Mutating a minibinder against a mycobacterial SCP domain-containing protein

The starting design is a helical minibinder of 72 residues, modelled against an SCP domain-containing protein from Mycobacterium. Its second helix lies across a strand of the target and the nearby loops and helices, with a little support from its third helix.

Target sequence: MYSGVNQLRQGCGPITDDPRLTEAAQRHADDMLRSGVSGHIGSDGSSPQARIAQAGYRSRSTGEIVFWGTGSAANPREALDMWMQSPPHRAIILNCAFNAGGFATARDGNKMTVVGDFAAS

Starting binder sequence: MITRADVSEKFRKVLEELKGKNPTESELDRLQQKLHNFTEEVFEKNGESEAELHEVISQVDAVFKEEKKKAQ

Backbone model:
């Protein structure tokens, strides 16, 4: 996941992995998998920016991409393809202002969730 | 310009397509995400609030939660 995103970010330079952004991403990936919530709002009502702040990362600008899939859709290449076909997600991936990121994948049986959190420091 | 009415119409059409079909959970995940992505695109372009986006998304998710139970 991480390398695929950096390959797509030609001209911006790579994002640097930050364990706080990864912690926020993992929290939401696990939440989607276990609670069944979809999208950006957690089962506890948390926003992406709230989760990032609670993990100890302070930023004026953040972005989040999410994916969920079952069976044949439960793979990372499906996630990348769907994000690049979505203008808002593509804009987050290609935003040169973001220089930090964290990615997490959660799996249970034939289900997979993925969260990528991005920030400008 | 894509509007909130366009999101409602797309959602209605997806629900109509599901009638009389037995979609797999994978197909439902793809449709749900396409609706999420379209809704986000519309709300971003129109400058609508995160709260309004979340409310629409919650309505979509409630329907798909029920459809996914049928597919299990």
């Amino acid at each position: 996941m991480y390398s695929g995103v950096n390959q797509l970010r030609q001209g911006c330079g790579p994002i640097t992995d930050d364990p706080r952004l990864t912690e926020a991403a993992q929290r939401h990936a696990d939440d989607m998998l276990r609670s069944g919530v979809s999208g950006h709002i957690g089962s506890d009502g948390s926003s992406p920016q709230a989760r990032i702040a609670q993990a100890g990362y302070r930023s004026r600008s953040t972005g989040e991409i999410v994916f969920w899939g079952t069976g044949s859709a439960a793979n990372p290449r499906e996630a990348l393809d769907m994000w690049m076909q979505s203008p808002p997600h593509r804009a987050i991936i290609l935003n040169c202002a973001f220089n930090a990121g964290g990615f997490a994948t959660a799996r249970d049986g034939n289900k997979m969730t993925v969260v990528g959190d991005f920030a400008a420091s | 310009m894509i509007t909130r009415a366009d999101v409602s119409e797309k959602f209605r059409k997806v629900l109509e397509e599901l009638k009389g079909k037995n979609p797999t959970e994978s197909e439902l995940d793809r449709l749900q995400q396409k609706l999420h992505n379209f809704t986000e695109e519309v709300f971003e372009k129109n400058g609508e609030s995160e709260a309004e986006l979340h409310e629409v998304i919650s309505q979509v998710d409630a329907v798909f939660k029920e459809e996914k139970k049928k597919a299990q």

The target strand runs through F67, W68, G69 and T70. Every structure described here, and every gain or loss in binding, is a computed estimate rather than a measurement. Each design is made from the current lead, initially the starting design, and compared with it.

What does Q32N do, given that binder Q32 rests against target W68 and hydrogen-bonds to it and to target S38? Predicted affinity falls, and the starting design stays. Asparagine keeps only the bond to W68, suggesting that the shorter amide lacks the reach for the other contacts.

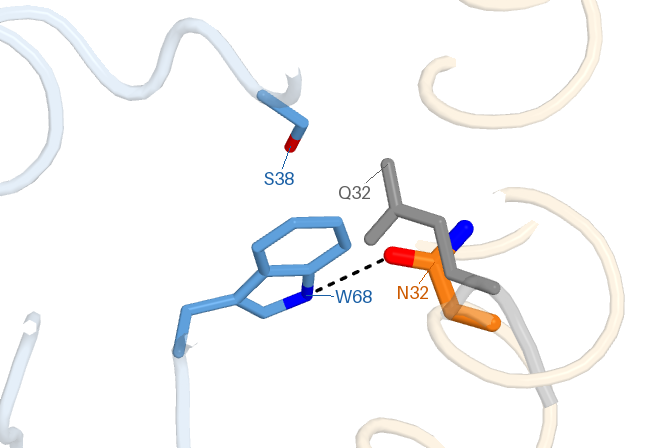
Q32N beside target S38 and W68, with the old side chain in gray, the new one in orange and target residues in blue. Only one of the repeated predictions is pictured each time, with dashes for its possible hydrogen bonds; some don't hold up in repeat predictions, and the text doesn't count them.

How does I2R+E25L fare, when binder I2 sits in a loop without lasting target contact and E25 meets target T70 while forming a salt bridge with K111? It outperforms in silico and becomes the current lead. L25 gives up the salt bridge but stays against T70, R2 remains unengaged, and binder R30 settles against target E78. Leucine may suit the threonine's methyl group, though neither mutation can be credited alone.

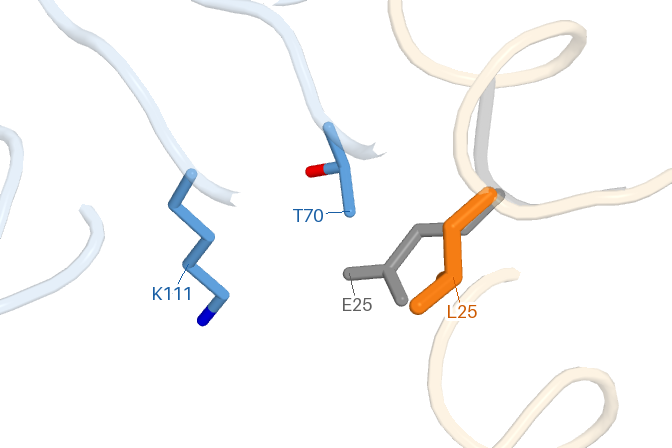
E25L beside target T70 and K111.

Binder D29 lies against target W68 and G69 and hydrogen-bonds to the backbone and side chain of T70. What follows from D29S? Predicted binding is greatly reduced, so aspartate stays. S29 offers just a backbone hydrogen bond to W68, and binder L25, S26 and R30 all lose contacts. Aspartate probably anchors this end of the second helix.

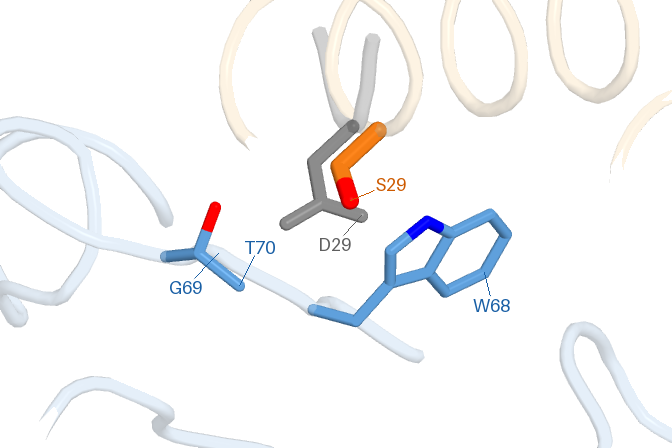
D29S against target W68, G69 and T70.

What about D29G+E41L, which removes that same side chain and replaces binder E41, a neighbour of target P87 and P88? The design underperforms badly in silico and cannot be placed reliably on the target. Glycine's flexibility and lack of a side chain are plausible causes, but E41L may contribute.

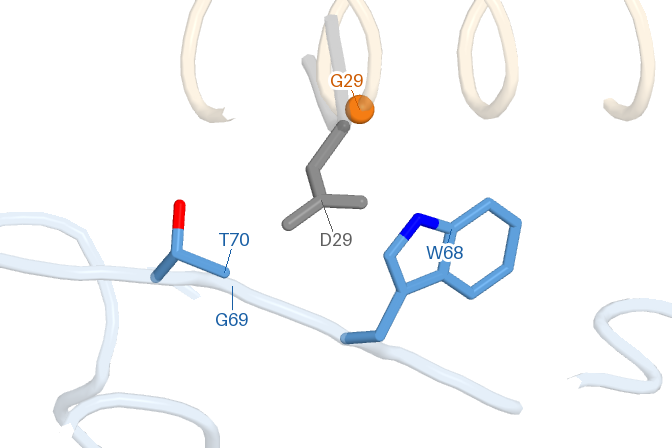
D29G with target W68, G69 and T70.

Binder R30 hydrogen-bonds to target S72, leans on A73 and E78, and forms a salt bridge with E78. How does R30K, which preserves the charge, compare? Predicted affinity falls, and arginine is retained. Lysine merely grazes target M82, and binder S26 loses its bond to the S72 backbone. The site seems to need arginine's reach and broad hydrogen-bonding tip as well as its charge.

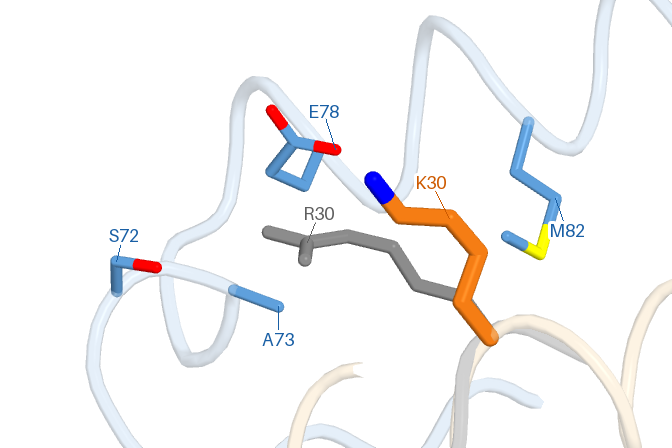
R30K among target S72, A73, E78 and M82.

What happens with S26A+D61N, where binder S26 hydrogen-bonds to the target backbone at T70 and S72, and D61, on the third helix, brushes target S38? Predicted binding is improved, and both mutations enter the current lead. A26 only skims target T70, S72 and A73, while N61 bonds to the S38 backbone. That bond or alanine's preference for helices could outweigh the lost serine bonds.

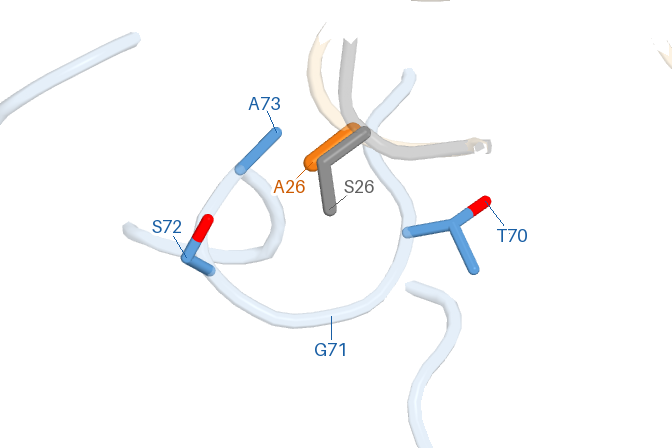
S26A beside target T70, G71, S72 and A73.

Binder N37 rests on target S86, and binder K68 lightly contacts target W68. Where does N37Q+K68L leave predicted affinity? It falls steeply, and the pair is dropped. Q37 bonds to S86 and reaches target H89, but L68 has no lasting contact and binder R30 loses target S72 and A73. A local gain may come at the cost of fit elsewhere, with either mutation responsible.

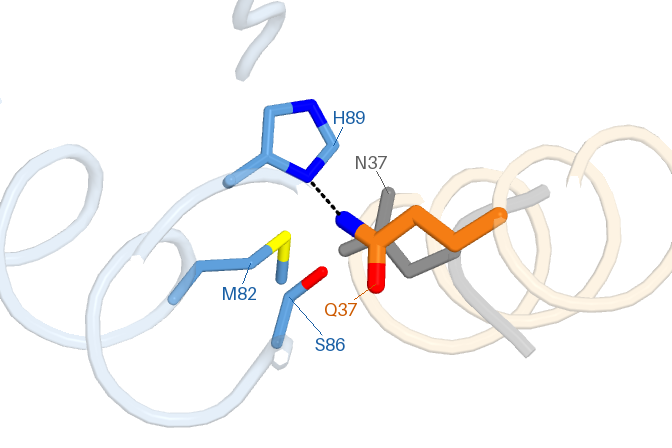
N37Q near target M82, S86 and H89.

What comes of H36R+E41S, with binder H36 lying against target S38 and W68, and E41 against target P87 and P88? The design falls far behind the current lead in silico, with no dependable binding arrangement. Arginine might crowd its site, or serine might cover the prolines poorly, but there are no contacts to settle the matter.

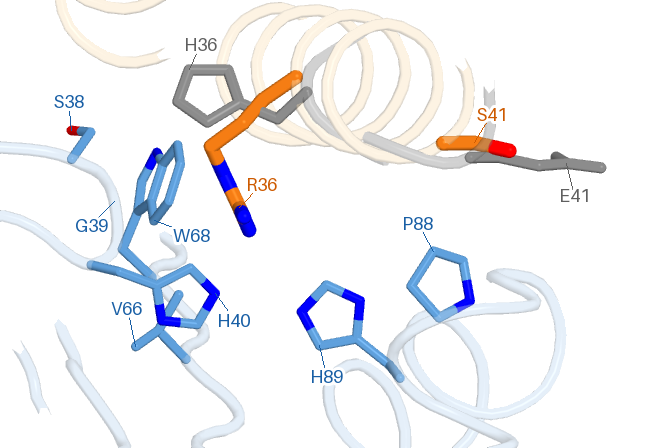
H36R+E41S with target residues including S38, H40, W68 and P88.

Binder R30 now engages target S72, A73, E78 and M82, while binder E44 just reaches target P88. How does R30Q+E44G perform? Predicted binding is sharply reduced, and neither mutation is kept. Q30 only brushes E78, and G44 makes no stable contact. Losing the salt bridge probably matters, and glycine may also loosen the helix.

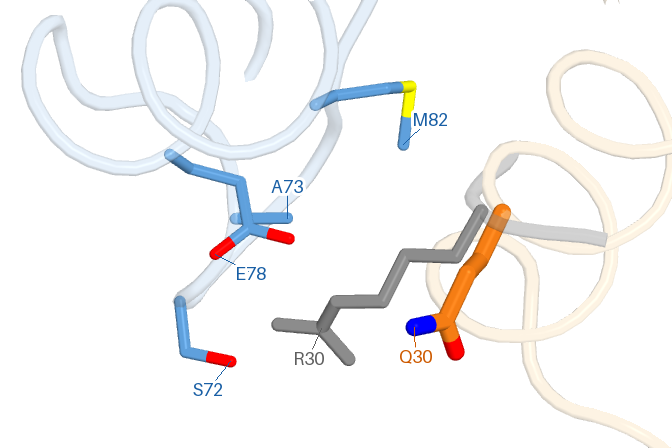
R30Q among target S72, A73, E78 and M82.

What if D29L+E41Q makes the binder's aspartate at the target strand nonpolar and neutralizes its glutamate beside the target prolines? The design strongly underperforms in silico. Q41 keeps the proline contacts, and L29 rests on target W68 and T70 with a backbone bond to W68. However, the hydrogen bonds to T70 vanish, and binder L25 and R30 lose contacts. Nonpolar contact appears a poor substitute for aspartate's bonds, although E41Q could share the blame.

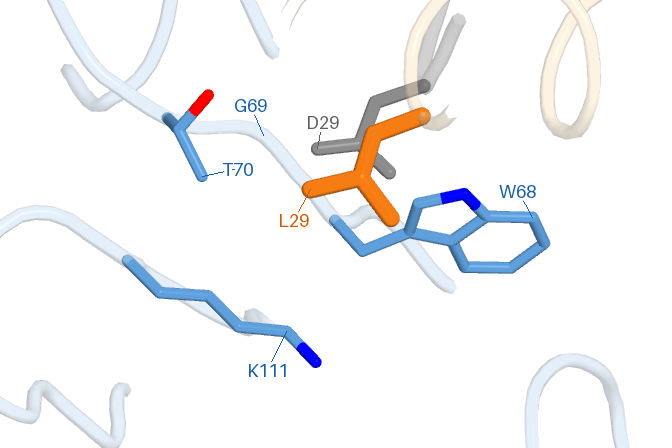
D29L beside target W68, G69, T70 and K111.

Binder Q33 nestles among target F67, W68 and M82 and bonds to the W68 backbone, while binder E40 skims target H40, P88 and H89. What does Q33F+E40N bring? Predicted affinity drops a long way, and no trustworthy placement emerges. Phenylalanine is bulkier and its side chain cannot make glutamine's hydrogen bond, a possible explanation that leaves the role of E40N open.

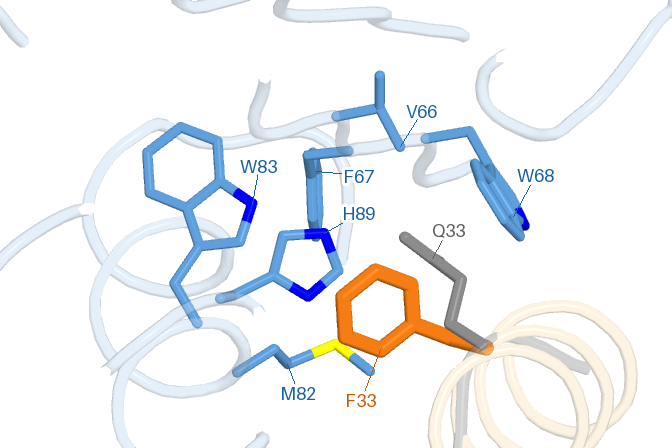
Q33F with target residues including F67, W68 and M82.

How does H36E fare, putting an acid where the binder's histidine meets target S38 and W68? Predicted affinity rises, making this the current lead. E36 stays against W68 and hydrogen-bonds to S38. Binder D29 gains a bond to W68 as Q32 loses its own, binder E40 settles on target P88, and binder N61 switches its bond from the backbone of target S38 to that of G36. A flexible carboxylate likely suits the serine hydroxyl, and the surrounding adjustments may help.

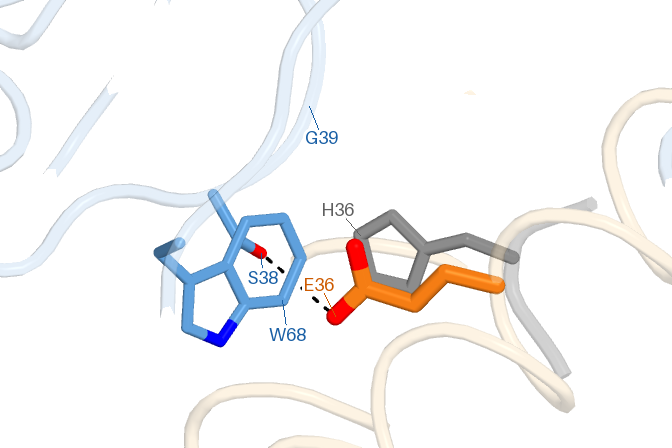
H36E beside target S38, G39 and W68.

What is the effect of A51E, at a position on the binder's third helix with no persistent target contact? Predicted binding is reduced, so alanine remains. E51 is equally unengaged, yet binder R30 loses its bond to target S72. The contacts at the mutated site do not explain this result.

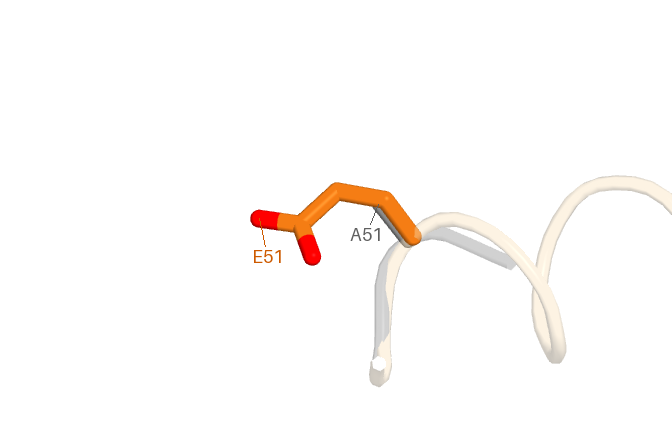
A51E, with no target residue near enough to be drawn.

Binder D29 now hydrogen-bonds to target W68 as well as T70, and binder H54 leans on target I41. How does D29S+H54D compare? It underperforms the current lead by a wide margin in silico. D54 still meets I41, but S29 has only a backbone bond to W68. Binder L25 leaves T70, and R30 loses its bond to target S72 and its salt bridge with E78. The pattern resembles the earlier D29S design, though H54D may add to it.

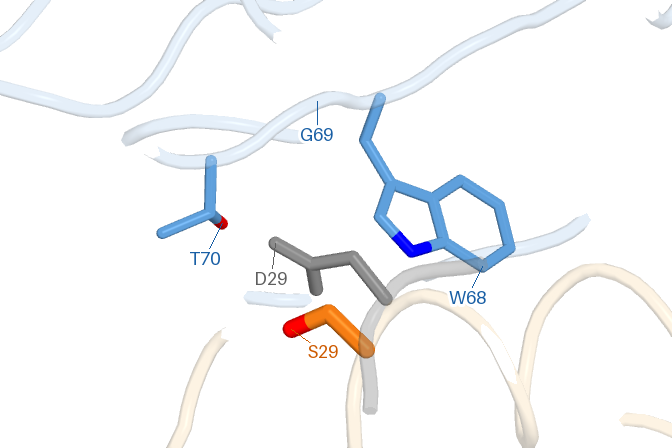
D29S beside target W68, G69 and T70.

And what of F11L+H54D, which pairs the same mutation beside target I41 with one at binder F11, a first-helix residue outside the interface? Predicted affinity falls heavily, and both are discarded. L11 stays off the target, D54 remains on I41, and binder N61 no longer rests on target S38. A charge may suit the nonpolar isoleucine poorly, or leucine may disturb the binder's own fold.

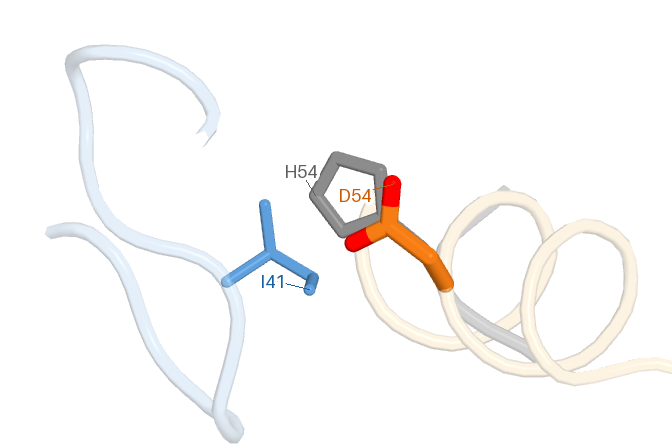
H54D next to target I41.

What does L25E+D29S do, restoring glutamate where binder L25 meets target T70 and shortening the aspartate bonded to target W68 and T70? The design underperforms in silico and is set aside. E25 finds no lasting partner, and S29 only grazes W68 and T70. Binder A26 moves against T70, but R30 loses its bond to target S72 and N61 its close fit with target S38. A weakened hold on the strand is again a likely cause.

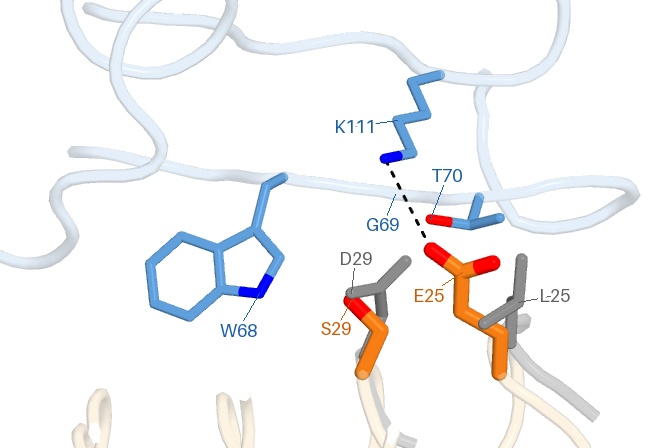
L25E+D29S near target W68, G69, T70 and K111.

How does D29S alone behave in the current lead, where the aspartate engages target W68, G69 and T70? Predicted binding is greatly reduced, and the binder's placement becomes uncertain. Serine presumably cannot replace the carboxylate's hydrogen bonds here either. The contacts do not show why the loss is milder alongside L25E.

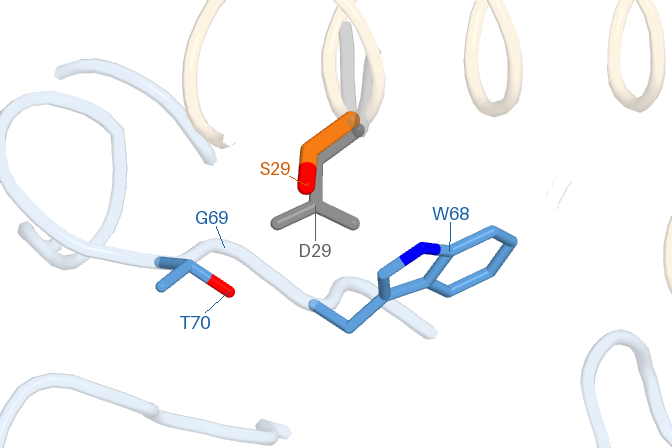
D29S laid onto the earlier design's pose, with target W68, G69 and T70.

What happens when K68Y puts an aromatic ring where the binder's lysine brushes target W68? Predicted affinity falls sharply, so lysine stays. No reliable complex emerges, leaving the cause unclear. Since the design containing K68L also fared poorly, this position may prefer a flexible, charged side chain.

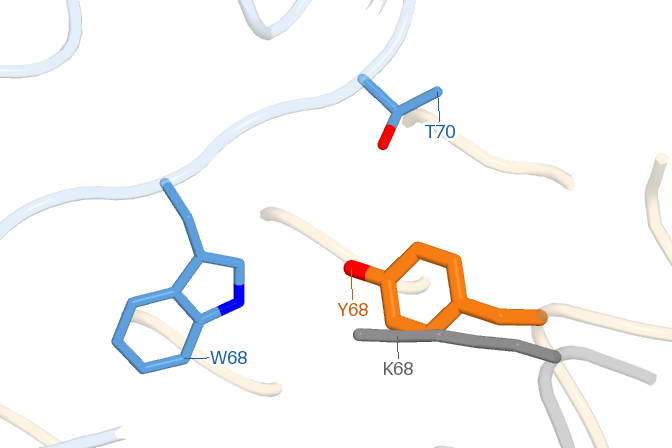
K68Y laid onto the earlier design's pose, with target W68 and T70.

The best design overall carries I2R+E25L+S26A+H36E+D61N. It far outperforms the starting design in silico, and its interface is predicted with confidence.

Final binder sequence: MRTRADVSEKFRKVLEELKGKNPTLAELDRLQQKLENFTEEVFEKNGESEAELHEVISQVNAVFKEEKKKAQ

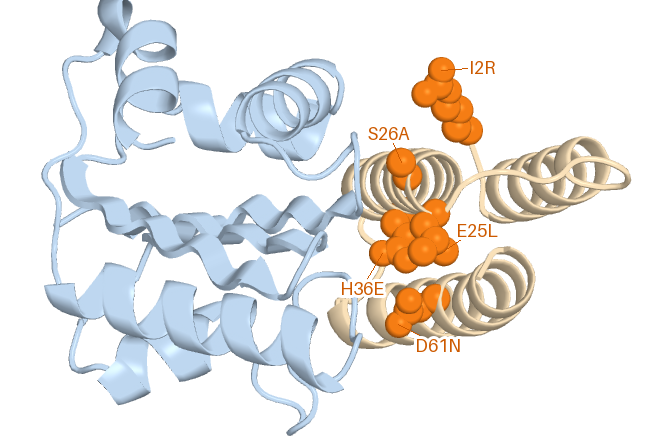
The whole final complex, with the target in pale blue, the binder in pale orange and side chains that differ from the start as orange spheres.

The predictions favor a binder whose second helix holds the target strand with polar side chains of the proper reach. Binder position 29 calls for aspartate, bonded to target W68 and T70, and position 30 for arginine, linking target S72 and E78. Glutamine at 32 lies against W68, and glutamine at 33 bonds to its backbone while meeting target F67 and M82. At binder position 36, glutamate bonded to target S38 is the only improvement traced to a single mutation.

Around this core, binder N37, E40 and E41 cover target S86, P87 and P88, with E40 also bonding to target H40. On the third helix, E50 and H54 meet target I41, while N61 and K65 engage the target loop around G36. Arginine at 2 with leucine at 25, and alanine at 26 with asparagine at 61, are favored as pairs.

The predictions argue against replacing binder D29 or R30, shortening Q32, or introducing glutamate at 51 or tyrosine at 68. They also counsel caution with Q33F, H36R, N37Q, H54D and substitutions at E41, although these appear only alongside other mutations. Above all, they favor keeping the hydrogen bonds to the target strand and the neighbouring salt bridge intact.